Designing a minibinder against a phage protein

The target is a phage protein from Alphaproteobacteria.

Target sequence: MKAHEHVILEIARERERQIEGEGWTPEHDDEHVDGELAMAAATYAIHAAKGGAHQPGSRPLIWPWDVAWWKPKDPRRDLIRAAALIVAEIERLDRSKADAR

Starting binder sequence: MTEFQKLHARGNELSDQALKAIREGDPPAVARFREIIRQMKALQVEMTRSALEDAASEEERLRDLSDVAEYILLIKILEGMMRAKLARQ

Here is the predicted structure of the unmutated complex.
């Protein structure tokens, strides 16, 4: 398996974990129609780019949700989570486009 | 809590209110959003001053200035999100 195919599968598994383990279902995601999923993904990606430095007792200013959902680990895991959030937003956009027809 | 940390916490509160106003999107919410953005821009000035004047070390100052830069970006993102919301209505 090529290296990028391994990473893509890991992102897919993280997306499945978000749905099954954290309740980030299509119905939940459809409540975030104003770009919040993309904001959350960007927050994890920026955090990873900064080396994953943790600021105790606070969430990044651009994080769109309650601090309880802000769960950084390390740069690699944060990037996988960011990518899974981008997948969620693409899925939401696809559902929104299908419903509008 | 340092002075900057208090300002950061206020920034989080204003962002939450702005996102709620975007979600609601009706004329009263748009009016509230505009006022929230005005308050966020005023807070940016205070955060910048505090980052430069209240930091206990150069490391803390650079970290606080990075947060100010992120806050400036956040304001632009929120403004874009409201414009996109209104364009869809």
């Amino acid at each position: 398996m090529k290296a990028h195919e391994h990473v893509i599968l890991e992102i897919a598994r993280e997306r499945e974990r978000q749905i099954e383990g954290e309740g980030w279902t299509p119905e939940h995601d459809d409540e975030h129609v104003d770009g919040e999923l993309a904001m959350a993904a960007a927050t994890y990606a920026i955090h990873a780019a900064k080396g994953g430095a943790h600021q105790p007792g606070s969430r990044p200013l651009i994080w769109p949700w309650d601090v309880a959902w802000w769960k950084p680990k390390d740069p690699r895991r944060d990037l996988i989570r960011a990518a899974a959030l981008i997948v969620a937003e693409i899925e939401r956009l696809d559902r929104s486009k299908a419903d509008a027809r | 809590m340092t002075e900057f940390q208090k300002l950061h916490a206020r920034g989080n509160e204003l962002s939450d209110q702005a996102l709620k106003a975007i979600r609601e999107g009706d004329p009263p919410a748009v009016a509230r959003f505009r006022e929230i953005i005005r308050q966020m821009k005023a807070l940016q000035v205070e955060m910048t001053r505090s980052a430069l004047e209240d930091a206990a070390s150069e490391e803390e100052r650079l970290r606080d200035l990075s947060d100010v830069a992120e806050y400036i970006l956040l304001i632009k993102i929120l403004e874009g999100m409201m414009r996109a919301k209104l364009a869809r209505q």

The structures and binding effects described here, however plausible, are computed predictions and have not been measured.

The first mutant, H8→I/M81→I, is predicted to bind more weakly than the starting design. In that design, binder H8 on helix 1 rests against target L61, and binder M81 on helix 3 lies against target D34 and M39. Isoleucine branches close to the backbone and may fit one or both sites poorly, but the mutant cannot be placed on the target reliably enough to tell. The starting design remains the running best.

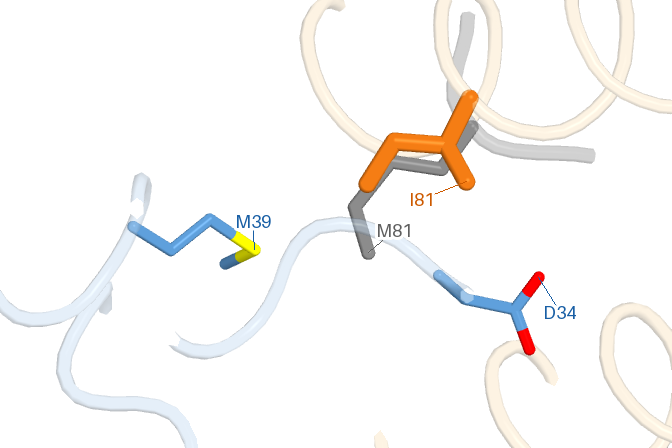
Binder change M81→I beside target D34 and M39, with the old side chain in gray, the new one in orange and target residues in blue. Only one of the repeated predictions is pictured each time, with dashes for its possible hydrogen bonds; the text counts only contacts that most of the models share.

E70→G/R88→S is predicted to be deleterious. Binder E70 only grazes the target, around I46, K50 and P60 to I62, whereas binder R88 forms a salt bridge with target D34 and a hydrogen bond to the backbone of target V33. The mutant's binding geometry is uncertain. Serine lacks arginine's reach and charge, and glycine tends to destabilize a helix, so either change could be responsible.

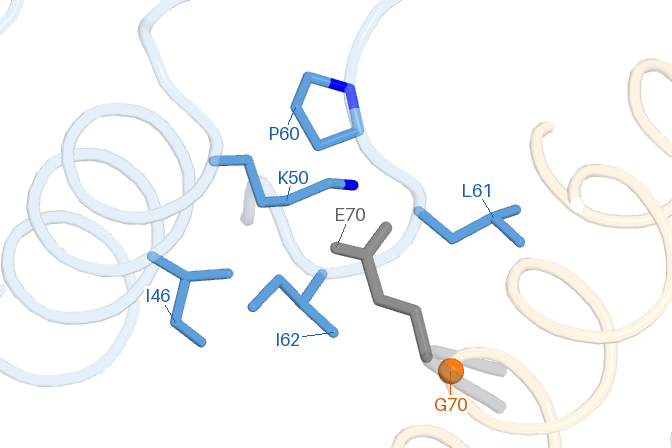
Binder change E70→G with target I46, K50, P60, L61 and I62.

The mutant N12→D/R88→A scores below the starting design. Binder N12 lies against target R59 and hydrogen bonds to it through both side chain and backbone. Aspartate might seem a natural partner for that arginine, but there is no dependable model to show whether they pair. Alanine cannot reproduce the polar links of binder R88 to target V33 and D34, which may mask whatever aspartate does.

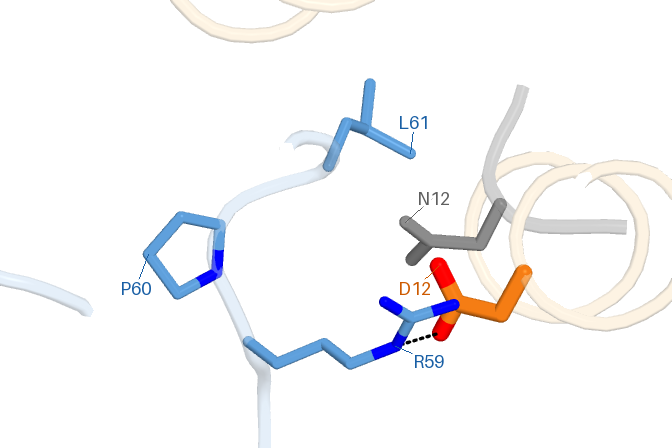
Binder change N12→D near target R59, P60 and L61.

Together, L19→F/D67→T are expected to reduce affinity. Binder L19 sits against target P64, while binder D67 makes only glancing contact with target Q55 and L61. The phenyl ring may be an awkward fit, or the branched threonine may suit helix 3 poorly. Both ideas are conjecture, since the mutant's position on the target is unresolved.

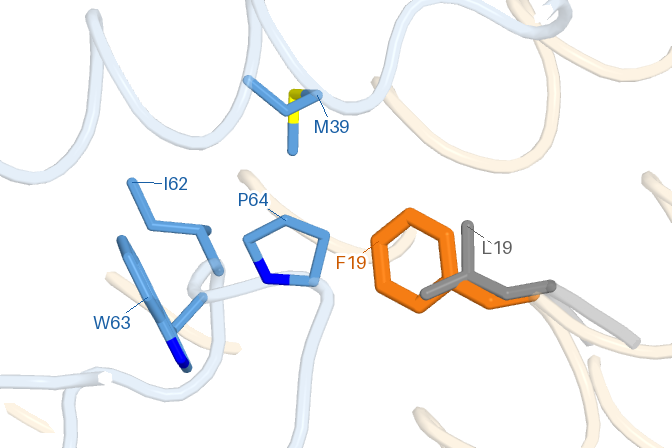
Binder change L19→F with target M39, I62, W63 and P64.

With R63→L/M81→L, the binder is predicted to bind worse, and the starting design stays the running best. The changes replace binder R63, which leans on target Q55, and the methionine that spans target D34 and M39. No trustworthy complex emerges. Isoleucine and leucine at binder position 81 have now both appeared in losing mutants, hinting that a flexible, unbranched chain is useful there, although neither was tried alone.

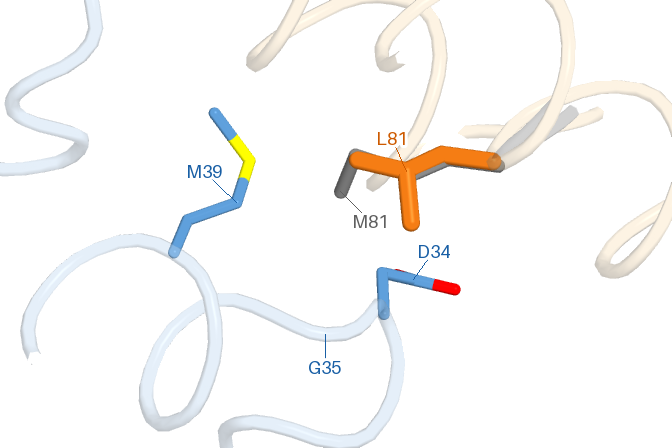
Binder change M81→L beside target D34, G35 and M39.

N12→L/L19→H is predicted to bind far more tightly and becomes the running best. Binder L12 gives up asparagine's hydrogen bonds but now lies against target L61 as well as R59. Binder H19 keeps the contact with target P64 and also reaches M39. Elsewhere, binder F4 and H8 settle against target Q55, and binder D64 hydrogen bonds to it. Better coverage of the target's nonpolar side chains plausibly outweighs the lost hydrogen bonds, though the credit cannot be divided between the changes.

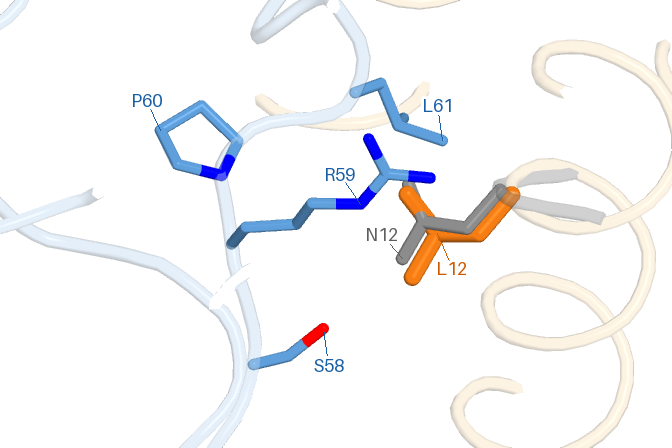
Binder change N12→L with target S58, R59, P60 and L61.

Added to that design, H8→R/D54→E is predicted to be beneficial, and both changes are carried forward. Binder H8 touched target Q55 and L61. Arginine keeps the L61 contact and donates a hydrogen bond to the backbone of target R59, while binder F4, D64 and D67 lose their contacts with target Q55. Binder position 54, on helix 2, has no lasting contact with either side chain, so the new bond to the target backbone is the likelier explanation.

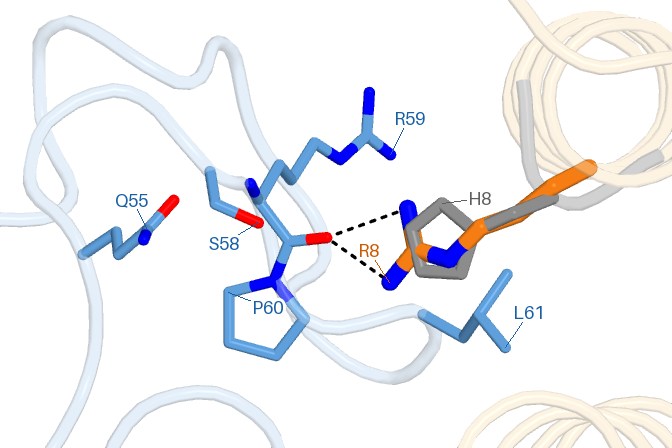
Binder change H8→R among target Q55, S58, R59, P60 and L61.

L12→F/D26→N scores far below the running best. Binder F12 retains leucine's contacts with target R59 and L61 and even adds P60, while binder position 26, in a loop, has no stable contact before or after. The contacts alone do not explain the drop. The rigid ring may crowd the target loop, and in any case touching more residues does not guarantee a better design.

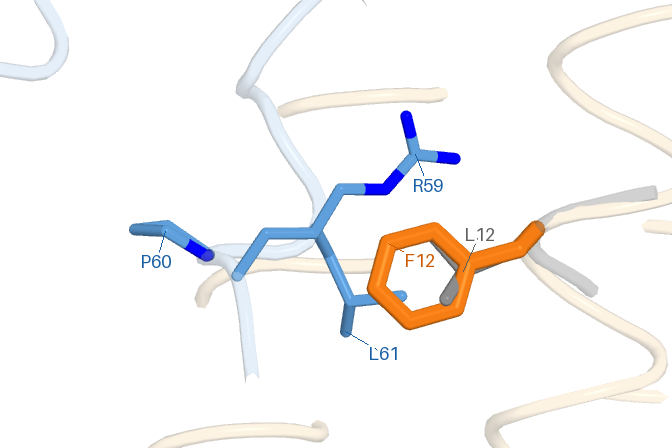
Binder change L12→F next to target R59, P60 and L61.

The pair I22→M/M81→P is expected to reduce affinity sharply. Binder M22 meets target D34 as isoleucine did, but proline at 81 loses target M39 and only brushes D34. The effects spread along helix 3: binder E70 loses its hydrogen bonds to the backbone of target L61 and I62, and binder L74 comes away from target L61. Proline lacks the amide hydrogen that a helix needs, so a distorted helix is a reasonable inference.

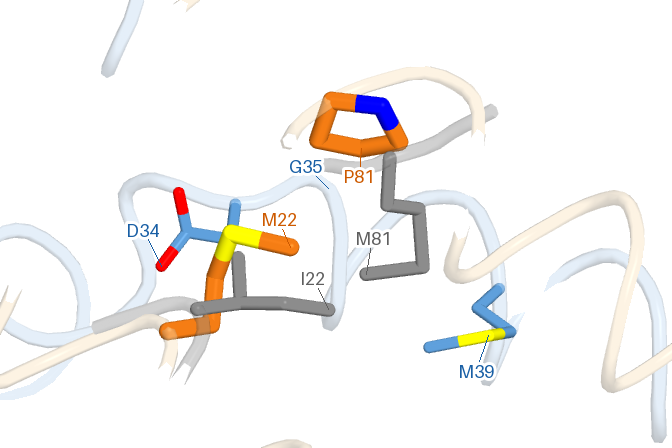
Binder changes M81→P and I22→M with target D34, G35 and M39.

L12→Y/E70→I is predicted to bind much more weakly. In the running best, binder L12 covers target R59 and L61, and binder E70 both touches target L61 and hydrogen bonds to the backbone of L61 and I62. The mutant complex is too uncertain to interpret. Still, an isoleucine side chain cannot make those bonds, and tyrosine puts another bulky ring at position 12, so both changes are suspect.

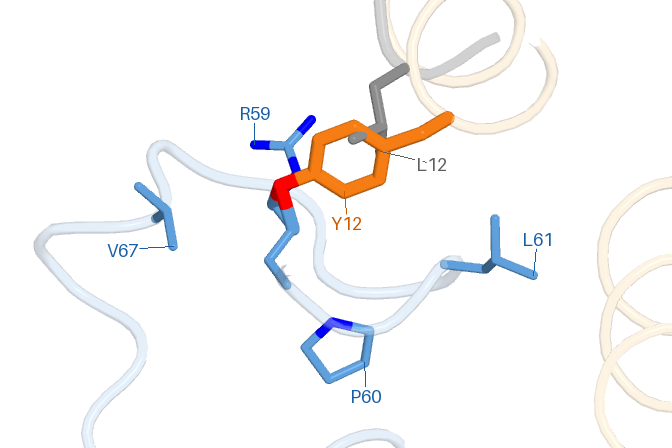
Binder change L12→Y with target R59, P60, L61 and V67.

R8→K/K85→N is predicted to be strongly deleterious. Binder K8 keeps the positive charge and the contact with target L61, but loses the hydrogen bond to the backbone of target R59. On helix 3, binder K85 lay against target D34 and formed a salt bridge with it, whereas the short, neutral asparagine makes no persistent contact. Polar anchors disappear at separate parts of the interface, and either loss could matter.

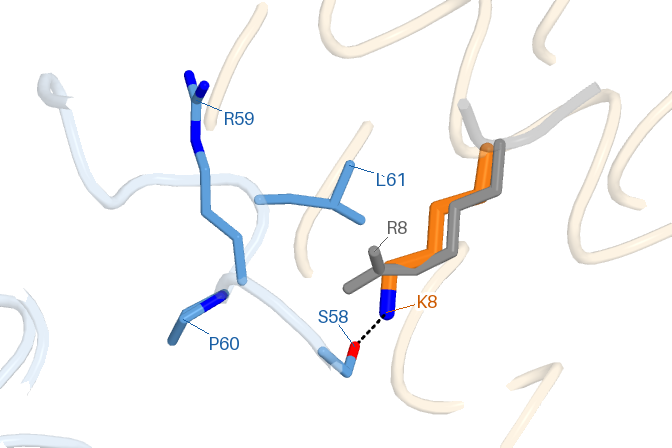
Binder change R8→K near target S58, R59, P60 and L61.

R8→Y/Y71→L is expected to enhance affinity, and it becomes the running best. Binder Y8 lies against target Q55 and L61 and hydrogen bonds to the backbone of target R59 and L61. Binder F4 and D64 regain target Q55, and the backbone of binder L12 bonds to target R59. In exchange, binder L71 scarcely reaches target L61, where tyrosine had rested, and binder E70 loses its bond to target I62. The gain probably reflects Y8 combining a broad ring with a hydrogen-bonding tip, although the change at 71 may contribute.

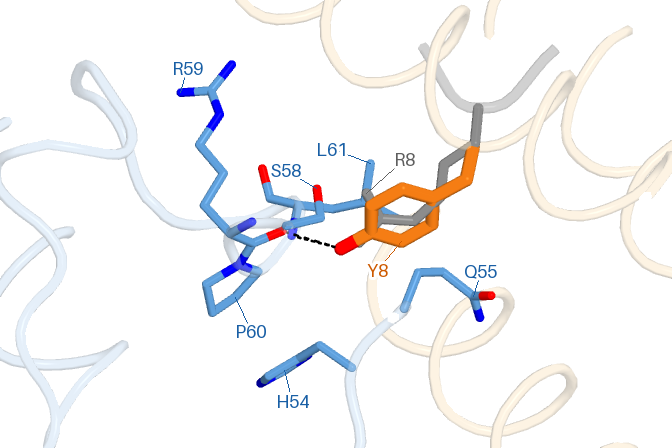
Binder change R8→Y among target H54, Q55, S58, R59, P60 and L61.

Against this design, H19→I/M47→I is predicted to bind worse. Binder I19 still meets target P64 but no longer reaches M39, much like the original leucine. Binder position 47, on helix 2, loses a faint contact with target L61, and the backbone bond from binder L12 to target R59 also disappears. The result fits the idea that histidine is useful because it spans target M39 and P64.

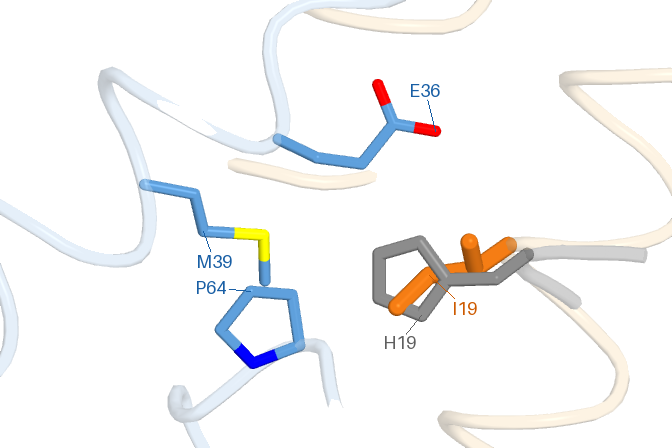
Binder change H19→I beside target E36, M39 and P64.

Y8→F/D16→L scores far below the running best. Without the hydroxyl, binder F8 keeps only target L61, losing Q55 and the hydrogen bonds to the target backbone. Binder L16 trades aspartate's salt bridge with target R59 for contact with target W65. Binder E70 and K85 gain packing against target P60 and D34, respectively, but this apparently cannot repay the missing polar interactions. The separate costs of the hydroxyl and the salt bridge are unknown.

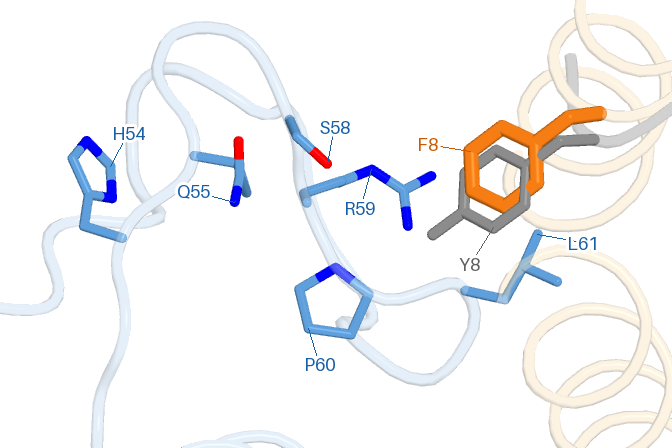
Binder change Y8→F with target H54, Q55, S58, R59, P60 and L61.

The combination R23→N/M81→F is predicted to bind more weakly. Binder position 23 only skims target D34 with either side chain. At binder position 81, phenylalanine keeps target M39 but contacts G35 in place of D34. That shift suggests that a rigid ring follows this surface less well than methionine, in keeping with the other replacements tried there.

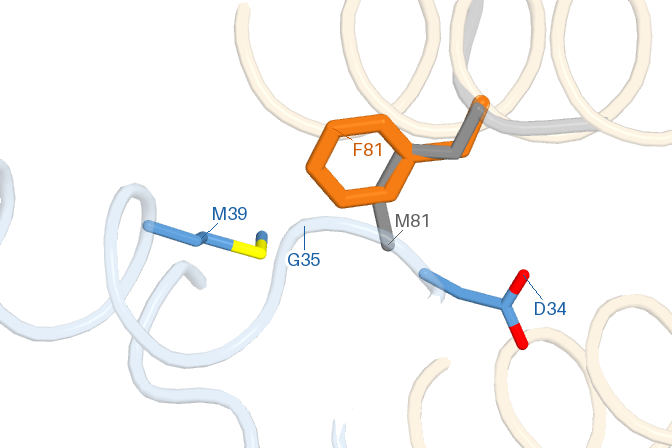
Binder change M81→F beside target D34, G35 and M39.

L12→R/I77→W is predicted to bind far worse. Binder R12 keeps target R59 and L61 and hydrogen bonds to the backbone of target P60, L61 and W63. Binder W77 retains isoleucine's contact with target M39, adds E36 and bonds to the backbone of D34. However, binder H19 loses both target M39 and P64, and binder F4 loses target Q55. The larger side chains may make their new contacts by displacing established ones, and burying arginine's charge may add a cost.

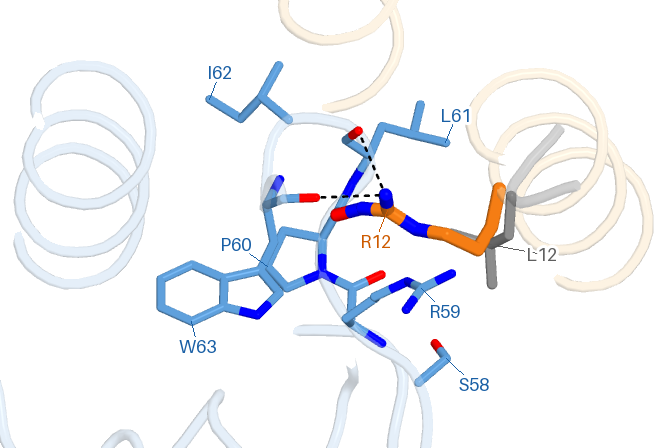
Binder change L12→R along target residues S58 to W63.

The best design overall is the one produced by R8→Y/Y71→L. It differs from the start by H8→Y/N12→L/L19→H/D54→E/Y71→L, is predicted to bind far more tightly, and has a confidently modelled interface.

Final binder sequence: MTEFQKLYARGLELSDQAHKAIREGDPPAVARFREIIRQMKALQVEMTRSALEEAASEEERLRDLSDVAELILLIKILEGMMRAKLARQ

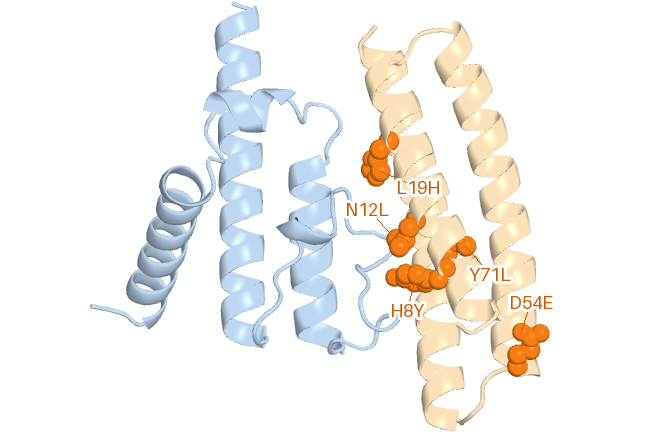
The whole final complex, with the target in pale blue, the binder in pale orange and side chains that differ from the start as orange spheres.

The predictions favor a binder that covers the target loop from Q55 to P64 while hydrogen bonding to its backbone. On binder helix 1, this means tyrosine at 8 for both packing and hydrogen bonds, a medium-sized nonpolar leucine at 12 against target R59 and L61, aspartate at 16 to pair with target R59, and histidine at 19 across target M39 and P64. On helix 3, binder E70 bonds to the backbone of target L61 and pairs with target K50, while binder D64 and D67 hydrogen bond to target Q55. Binder L74 covers target L61 and I62, binder I77 and the flexible M81 cover target M39, and the positive binder residues K85 and R88 pair with target D34.

Because the changes came in pairs, these preferences are inferences. With that caution, the predictions argue against aromatic rings or arginine at binder position 12, branched or aromatic replacements for binder M81, and proline or glycine within helix 3. They also favor keeping the hydrogen-bonding tip at binder position 8 and the salt bridges to target R59 and D34, even when a replacement offers more nonpolar contact.